The target is a CENP-V/GFA domain-containing protein from the Patescibacteria group.

Target sequence: MKGGCHCGAIRFKVTGEPSWVGACHCVDCRKISGSPYVVFAGYKTKNVEMLQGTPKEYASSEKVRRSFCEVCSSPFAYTYVSLSSKRYPSSESGTFFIPVGVFDDPSGLAPKKHIWTAQKLPWVHIE

Starting minibinder sequence: GEENEEDDEDNLPYLINIADKGGFKSLKAARRFIRARGFKNAEAFHNAILKKRMSAKDFVAYVAQ

Computed backbone of the complex, before any changes:
């Protein structure tokens, strides 16, 4: 399955099934996305291939990396990194959490779980 | 790998946040701490943080006493 940013500078491919699909209602996710919540699909990093471009990273903390297209701001991935590699931080979780909206066809990526629902906006309804 | 934690995938987003906001050196360290304090999983720990209205860092210090 393929995806990419709004402008086309970032293109990627995932293989296999997502390890996790869920909706996150936390304040951090709302601030990063500008949306009421974000649905993420988790893929093991070995199953994610960059076809074009390199996302820019925002280090929101020492070990959290939030990557995005530097041209059009579309998100790419959220991950927790190990700092033991001095050359390039590698994902310690082994998982990239990719907002489902950047896939070309996210119709099969319905959230199986809603998390951080204590921070859910009152006008968002979960079925 | 089969771990005894079926919830690892479902709890990974909570665990990442706890490890990051709570000042742990790794996901493994955060998971061990959570279990040692009697929490079933990262989601349970997160819910306790919200009930206490503390930061994750402060709550970690609170339960470590």
């Amino acid at each position: 399955m393929k995806g990419g940013c709004h402008c086309g500078a970032i293109r990627f491919k995932v293989t296999g099934e997502p390890s996790w699909v869920g909706a996150c209602h936390c304040v951090d996710c709302r601030k990063i996305s500008g949306s009421p919540y974000v649905v993420f699909a988790g893929y093991k990093t070995k199953n994610v291939e960059m076809l074009q471009g390199t996302p820019k990273e925002y280090a929101s903390s020492e070990k959290v990396r939030r990557s995005f297209c530097e041209v059009c701001s579309s998100p790419f991935a959220y991950t927790y990194v190990s700092l033991s590699s001095k050359r390039y931080p590698s994902s310690e979780s082994g998982t990239f959490f990719i907002p489902v909206g950047v896939f070309d066809d996210p119709s099969g990526l319905a959230p199986k779980k809603h998390i951080w629902t204590a921070q859910k906006l009152p006008w968002v309804h979960i079925e | 790998g089969e771990e005894n934690e079926e919830d690892d995938e479902d709890n990974l987003p909570y665990l990442i946040n706890i490890a990051d906001k709570g000042g742990f050196k790794s996901l493994k360290a955060a998971r061990r701490f959570i279990r040692a304090r009697g929490f079933k999983n990262a989601e349970a720990f997160h819910n306790a943080i919200l009930k206490k209205r503390m930061s994750a860092k402060d709550f970690v210090a609170y339960v470590a006493q």

Every structure here is computed, and every binding outcome is inferred from those models rather than measured.

## Design 1: P13F

If the binder were given the P13F mutation, would it lose grip on the target?

Prediction: No, its grip would tighten. Pro13, in the binder's first helix, rests against target Trp20, Phe97 and Ile115. Phenylalanine keeps these partners and also reaches Cys24, Phe40 and Tyr78, while binder Asn17 gains a hydrogen bond to target Trp116. The ring probably fills this largely aromatic pocket better, and removing proline may steady the helix. This design becomes the baseline.

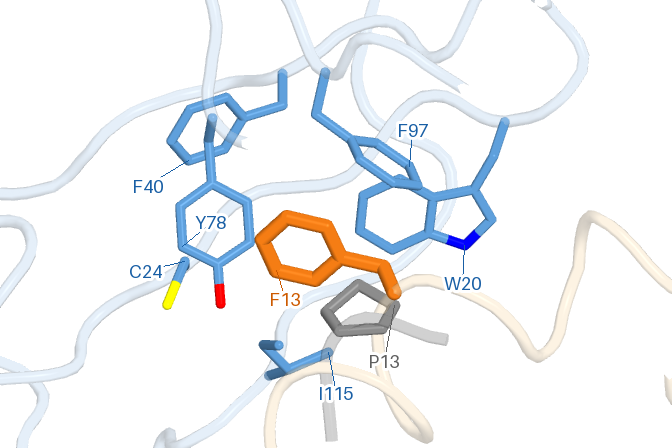
P13F with target Trp20, Cys24, Phe40, Tyr78, Phe97 and Ile115, showing the old side chain in gray, the new in orange and target residues in blue. Here and below, any dashes link polar atoms that lie close in one sampled model; some don't hold up in repeat predictions, and the text doesn't count them.

## Design 2: F24I

Any binding penalty from F24I?

Prediction: Yes, a penalty. Phe24, in a binder loop, makes a backbone hydrogen bond to target Lys63. With isoleucine that bond is gone, and the residue only grazes target Tyr80. The swap may shift the loop's backbone. Phe24 stays.

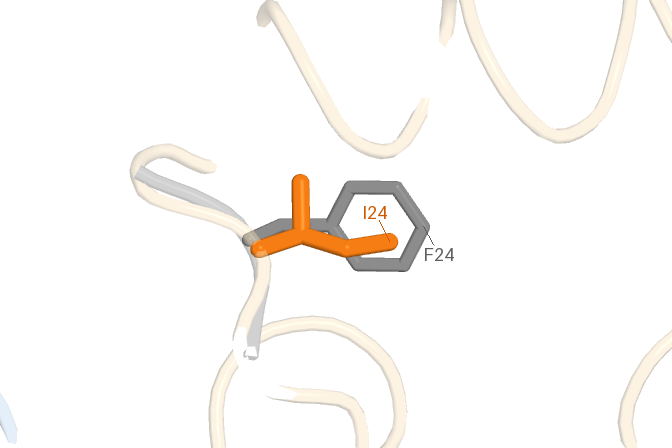
F24I, with no target residue near enough to draw.

## Design 3: F24H and L50M

True or false: would the F24H, L50M variant outperform the baseline in binding?

Prediction: False, it would underperform. Histidine also loses the binder loop's bond to target Lys63. In the third helix, Met50 extends leucine's contact with target Trp116 to Thr117 and Ala118, though binder Ile49 loses Trp116. The resemblance to F24I points toward the loop, but neither mutation is isolated, and both are dropped.

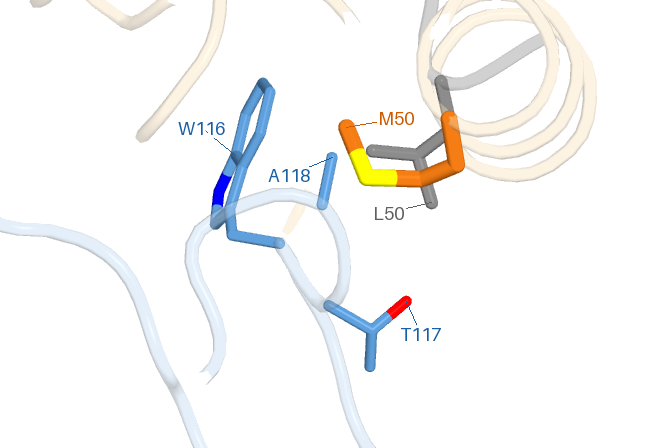
L50M with target Trp116, Thr117 and Ala118.

## Design 4: E43H

Does E43H compromise binding relative to the baseline?

Prediction: Yes, it compromises it. Glu43, in the binder's third helix, forms a salt bridge with target Lys113, whereas histidine finds no lasting partner. A mostly uncharged side chain is presumably a poor substitute for an acid beside this lysine. Glu43 is retained.

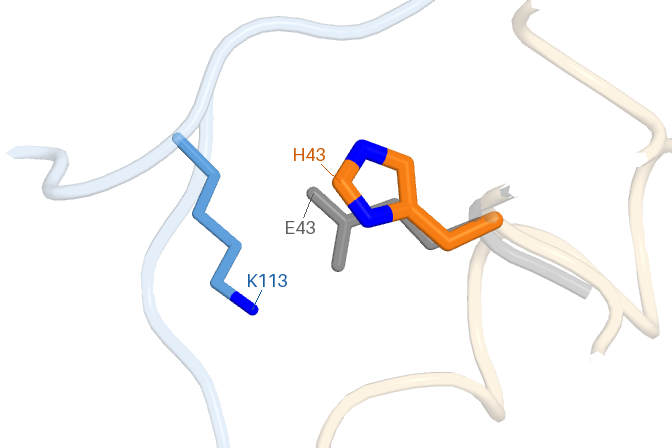
E43H with target Lys113.

## Design 5: F13N, A19P and A56S

Does the F13N, A19P, A56S variant bind less well than the baseline?

Prediction: Yes, far less well. The binder cannot be placed reliably, so its new contacts are unknown. Asn13 removes the ring from the target's aromatic pocket, and Pro19 may distort the first helix where alanine meets target Tyr80. Ser56 replaces a fourth-helix alanine that only brushes target Trp116. The first two are likelier causes, but none is isolated or kept.

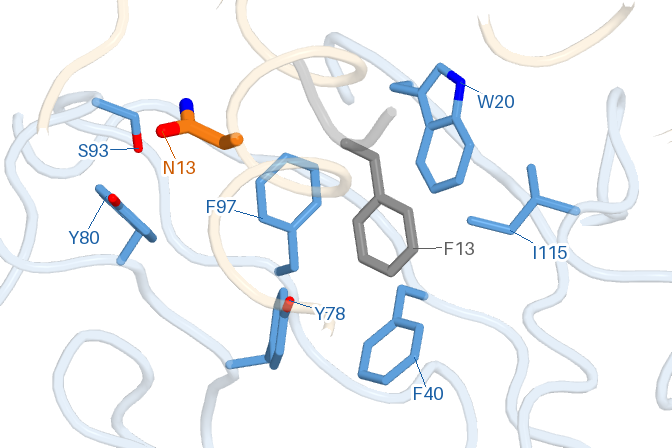
F13N, laid onto the earlier design's pose, with target residues including Trp20, Phe40, Tyr78 and Phe97.

## Design 6: E9V, F13Y and A19W

Is the E9V, F13Y, A19W variant a gain, a loss or neutral for binding?

Prediction: A large loss. No trustworthy arrangement of the complex emerges. All three mutations lie in the binder's first helix: Val9 cannot keep glutamate's salt bridge to target Lys44, Tyr13 adds a hydroxyl to the pocket-filling ring, and Trp19 adds bulk beside target Tyr80. Any of them could contribute. The baseline stands.

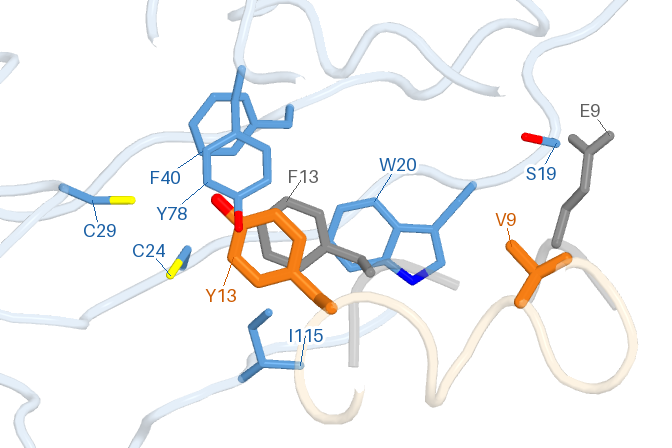
F13Y and E9V with target residues including Ser19, Trp20, Phe40 and Tyr78.

## Design 7: K25R

If the K25R variant were made, would it lose grip on the target?

Prediction: No, its grip stays about the same. Lysine and arginine at this binder loop position both hydrogen-bond to target Lys63 through the backbone, which probably explains why the side chain matters little. Lys25 remains.

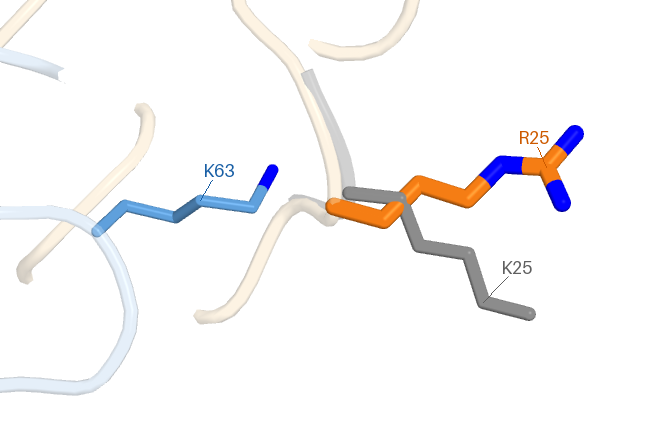
K25R with target Lys63.

## Design 8: E9P, F13P and A19V

Any binding penalty from combining E9P, F13P and A19V?

Prediction: Yes, a heavy one. The modelled binder has no dependable position on the target. It gives up the acid that pairs with target Lys44 and the ring that fills the pocket, and the prolines may disrupt its first helix. The effect of Val19, replacing alanine beside target Tyr80, cannot be separated out. Nothing carries forward.

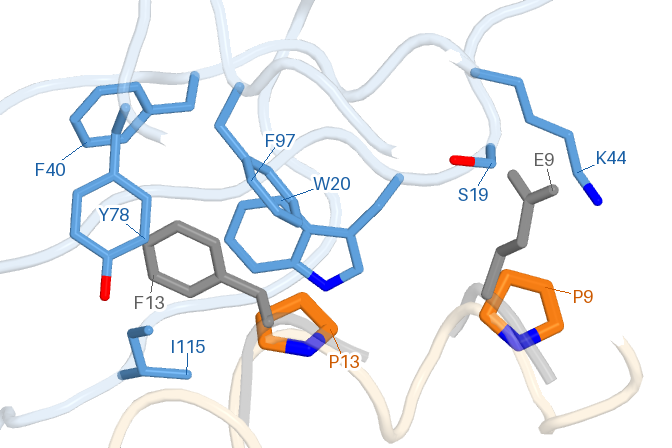
F13P and E9P with target residues including Ser19, Trp20, Lys44 and Phe97.

## Design 9: D20P

True or false: would the D20P variant outperform the baseline in binding?

Prediction: False, it would underperform by far. Binder Asp20 hydrogen-bonds to target Ser61 and lies against Val64; with proline, the whole placement becomes uncertain. Proline cannot make that side-chain bond and may also break the end of the first helix, so either effect could be responsible. Asp20 stays.

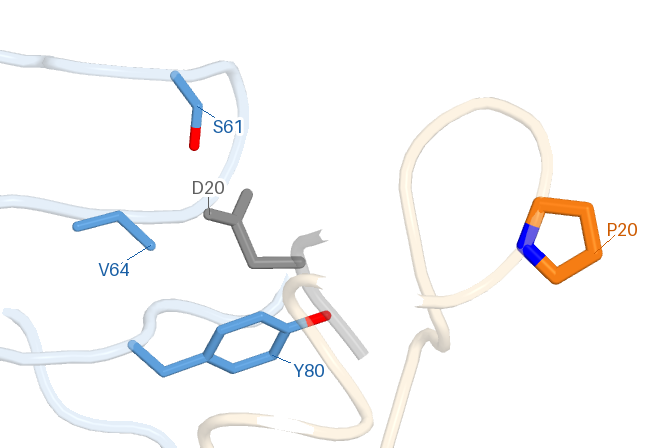
D20P, laid onto the earlier design's pose, with target Ser61, Val64 and Tyr80.

## Design 10: L50E

Does L50E compromise binding relative to the baseline?

Prediction: No, it's an improvement. Leu50, in the binder's third helix, leans on target Trp116. Glutamate preserves that contact and adds hydrogen bonds to target Thr117 and to the backbone of Thr117 and Ala118. Its carboxylate seems to suit these polar groups, which leucine cannot bond with. This is the new baseline.

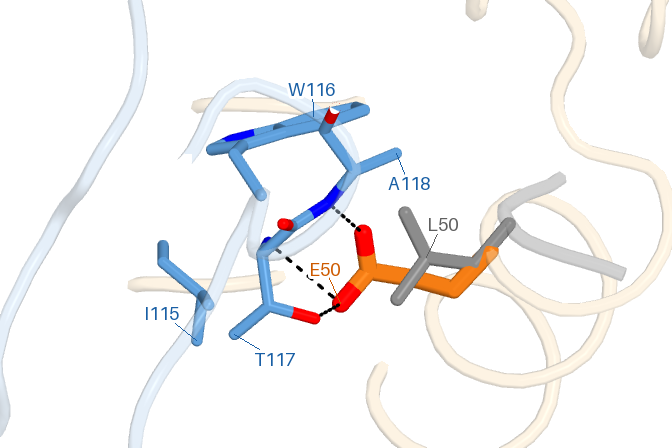
L50E with target Ile115, Trp116, Thr117 and Ala118.

## Design 11: K25E and H46M

Does the K25E, H46M variant bind less well than the baseline?

Prediction: No, about as well. The binder loop keeps its backbone bond to target Lys63 despite the charge reversal. In the third helix, Met46 still sits against target Ile115 and Trp116 but lacks histidine's hydrogen bond to the Trp116 backbone. That bond may be dispensable, unless the mutations offset each other. Neither is adopted.

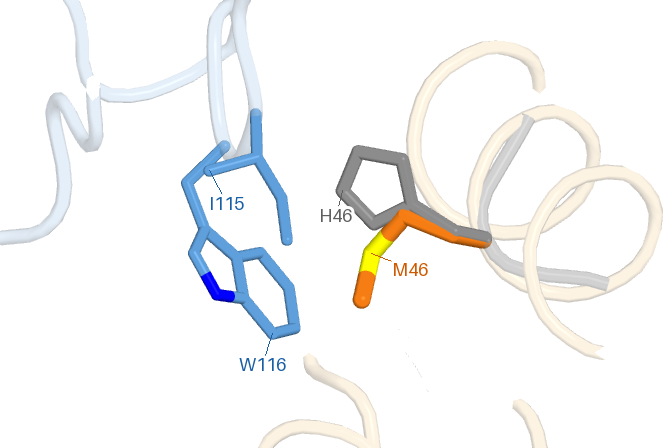
H46M with target Ile115 and Trp116.

## Design 12: F13W

Is F13W a gain, a loss or neutral for binding?

Prediction: A loss. Tryptophan keeps most of phenylalanine's pocket partners but misses target Cys24. Nearby, binder Leu12 loses target Thr95 and Phe97, although binder Asp10 picks up target Trp20. The larger ring may fit poorly and nudge the first helix aside. Phe13 is retained.

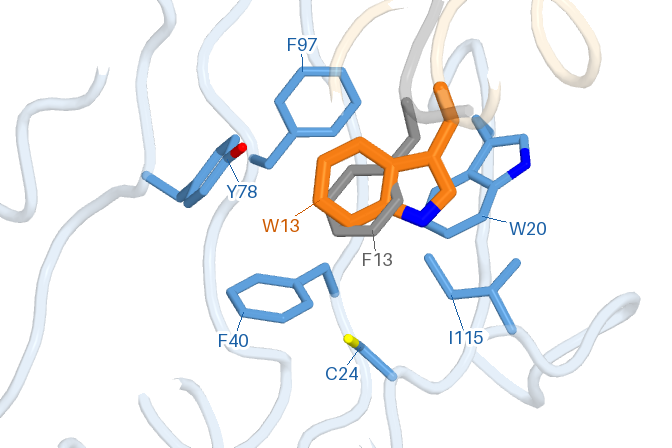
F13W with target Trp20, Cys24, Phe40, Tyr78, Phe97 and Ile115.

## Design 13: N17Q

If the N17Q variant were made, would it lose grip on the target?

Prediction: No, its grip is essentially unchanged. Asn17, in the binder's first helix, touches and hydrogen-bonds to target Trp116. The longer glutamine does both and also bonds to target Tyr78, but the cost of ordering a more flexible side chain may cancel the benefit. The baseline is unchanged.

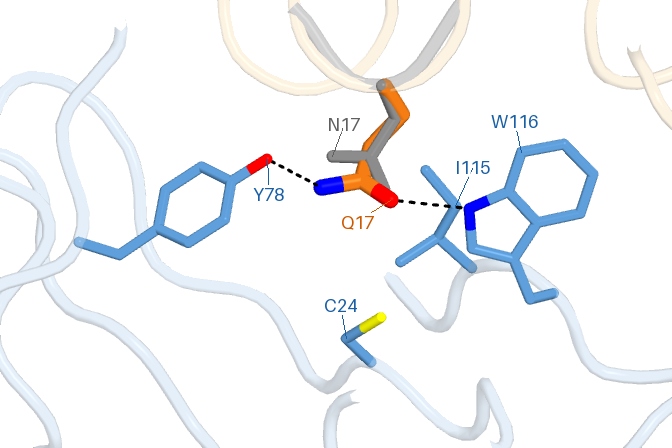
N17Q with target Cys24, Tyr78, Ile115 and Trp116.

## Design 14: E50Y and R53W

Any binding penalty from E50Y together with R53W?

Prediction: Yes, a severe one. The models give no convincing complex. Tyr50 removes the binder carboxylate that bonds to target Thr117 and Ala118, while Trp53 replaces a loop arginine that only skims Ala118. Lost hydrogen bonds and crowding are both plausible causes. Both mutations are discarded.

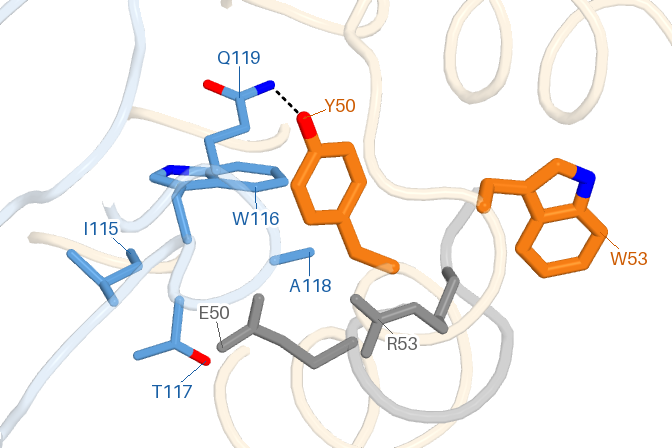
E50Y and R53W with target Ile115 through Gln119.

## Design 15: D10E and H46L

True or false: would the D10E, H46L variant outperform the baseline in binding?

Prediction: True, it would outperform it. Position 10, in the binder's first helix, hardly meets the target with either acid. Leu46 gives up histidine's hydrogen bond but stays against target Ile115 and Trp116, and binder Asn17 and Glu50 gain contact with target Ile115 and Ala118, respectively. Leucine's shape may suit this nonpolar patch better than histidine or flexible methionine, though neither mutation is tested alone. Both enter the baseline.

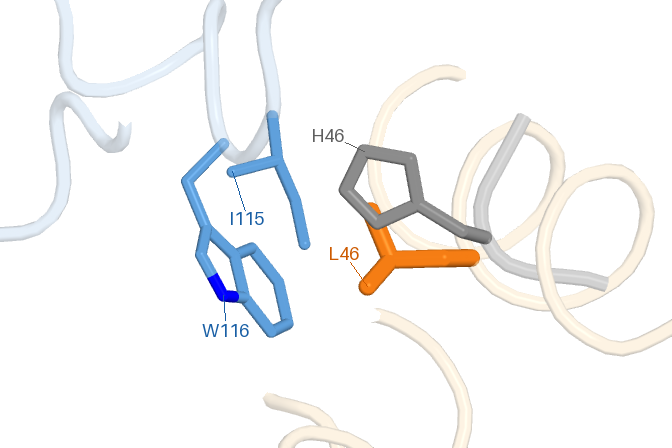
H46L with target Ile115 and Trp116.

## Design 16: E10R, L27Y and A56F

Do E10R, L27Y and A56F together compromise binding relative to the baseline?

Prediction: Yes, greatly. Binder Arg10 remains at the fringe of target Trp20. In the second helix, Tyr27 keeps leucine's contacts with target Tyr80, Glu92 and Ser93 but loses its backbone bond to Glu92. Binder Phe56 now presses on target Trp116, while binder Ile49 and Glu50 lose hold of it. The new ring may displace better partners, but the cause is not isolated. None is kept.

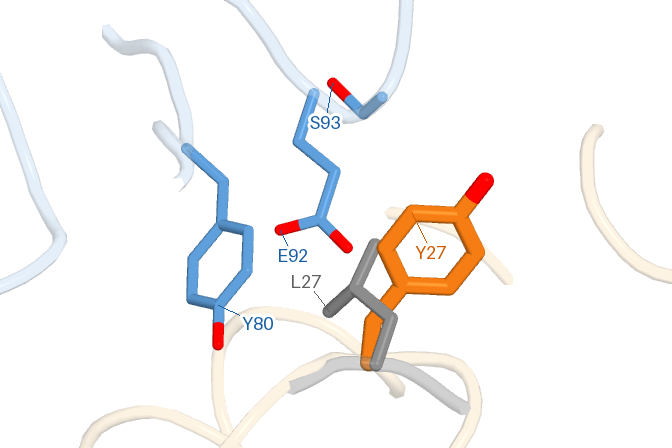
L27Y with target Tyr80, Glu92 and Ser93.

## Design 17: N17Q, A19V and N47D

Does the N17Q, A19V, N47D variant bind less well than the baseline?

Prediction: No, it binds better. In the binder's third helix, Asp47 forms a salt bridge with target Lys113, where asparagine has no stable partner. Gln17 again adds a bond to target Tyr78, and Val19 touches target Tyr80 more lightly than alanine. Binder Tyr14 gains a hydrogen bond to target Trp20, while binder Glu50 loses target Ala118. Since N17Q alone ties on an earlier baseline, the salt bridge is a plausible but unproven explanation. All three join the baseline.

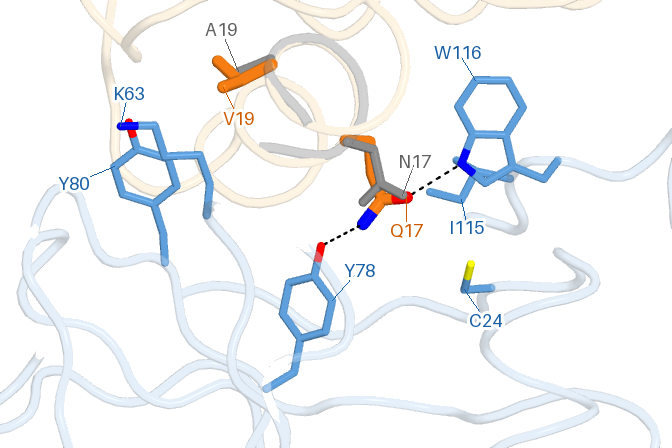
N17Q and A19V with target residues including Lys63, Tyr78, Tyr80 and Trp116.

## Design 18: S26Y

Is S26Y a gain, a loss or neutral for binding?

Prediction: A loss. Serine and tyrosine in this binder loop both scarcely reach target Tyr80, so local contacts do not explain it. Elsewhere, binder Leu12 loses target Ser93 and Thr95, binder Ile49 loses target Trp116, and binder Lys21 nears the like-charged target Arg66. Despite new contacts from binder Ser55 and Ala56, this suggests an unfavorable shift. Ser26 stays.

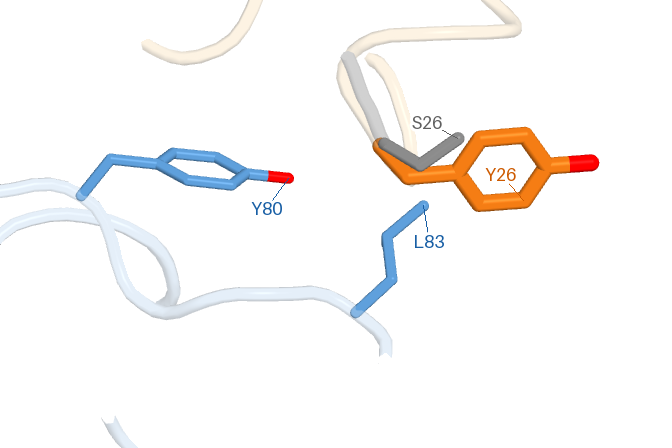
S26Y with target Tyr80 and Leu83.

## Which design is best overall?

Design 17, carrying D10E, P13F, N17Q, A19V, H46L, N47D and L50E, is predicted to bind far better than the starting design, with a confidently modelled interface.

Final sequence: GEENEEDDEENLFYLIQIVDKGGFKSLKAARRFIRARGFKNAEAFLDAIEKKRMSAKDFVAYVAQ

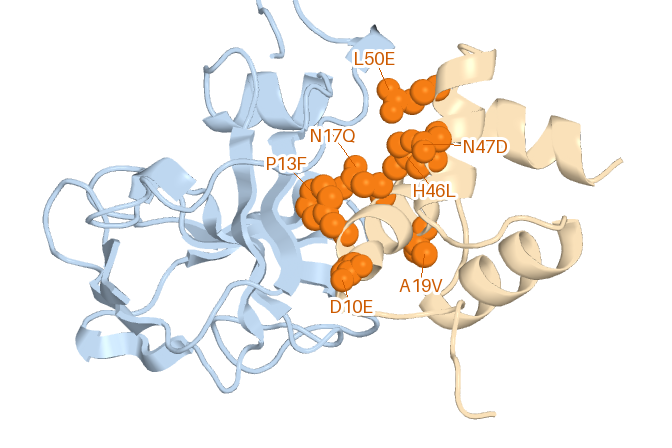
The final complex, with the target pale blue, the binder pale orange and side chains that differ from the start as orange spheres.

## What does this target want from a binder?

On the binder's first helix, the predictions favor phenylalanine at 13, over proline or tryptophan, in the target pocket around Trp20, Phe40, Tyr78 and Phe97. Binder Leu12, Tyr14 and Ile16 pack alongside it. An amide at 17 bonds to target Trp116, binder Asp20 bonds to target Ser61, and binder Glu9 and Lys21 pair with target Lys44 and Asp28.

On the third helix, they favor nonpolar Leu46 and Ile49 against target Trp116, acids at 43 and probably 47 facing target Lys113, and glutamate at 50 bonding to target Thr117.

Binder position 25 appears to tolerate either charge. The predictions argue against proline in the first helix, replacing binder Phe24 or Glu43, and tyrosine at 26. Added aromatic bulk at 19, 27, 50, 53 and 56 also looks risky, although that evidence comes only from combined mutations.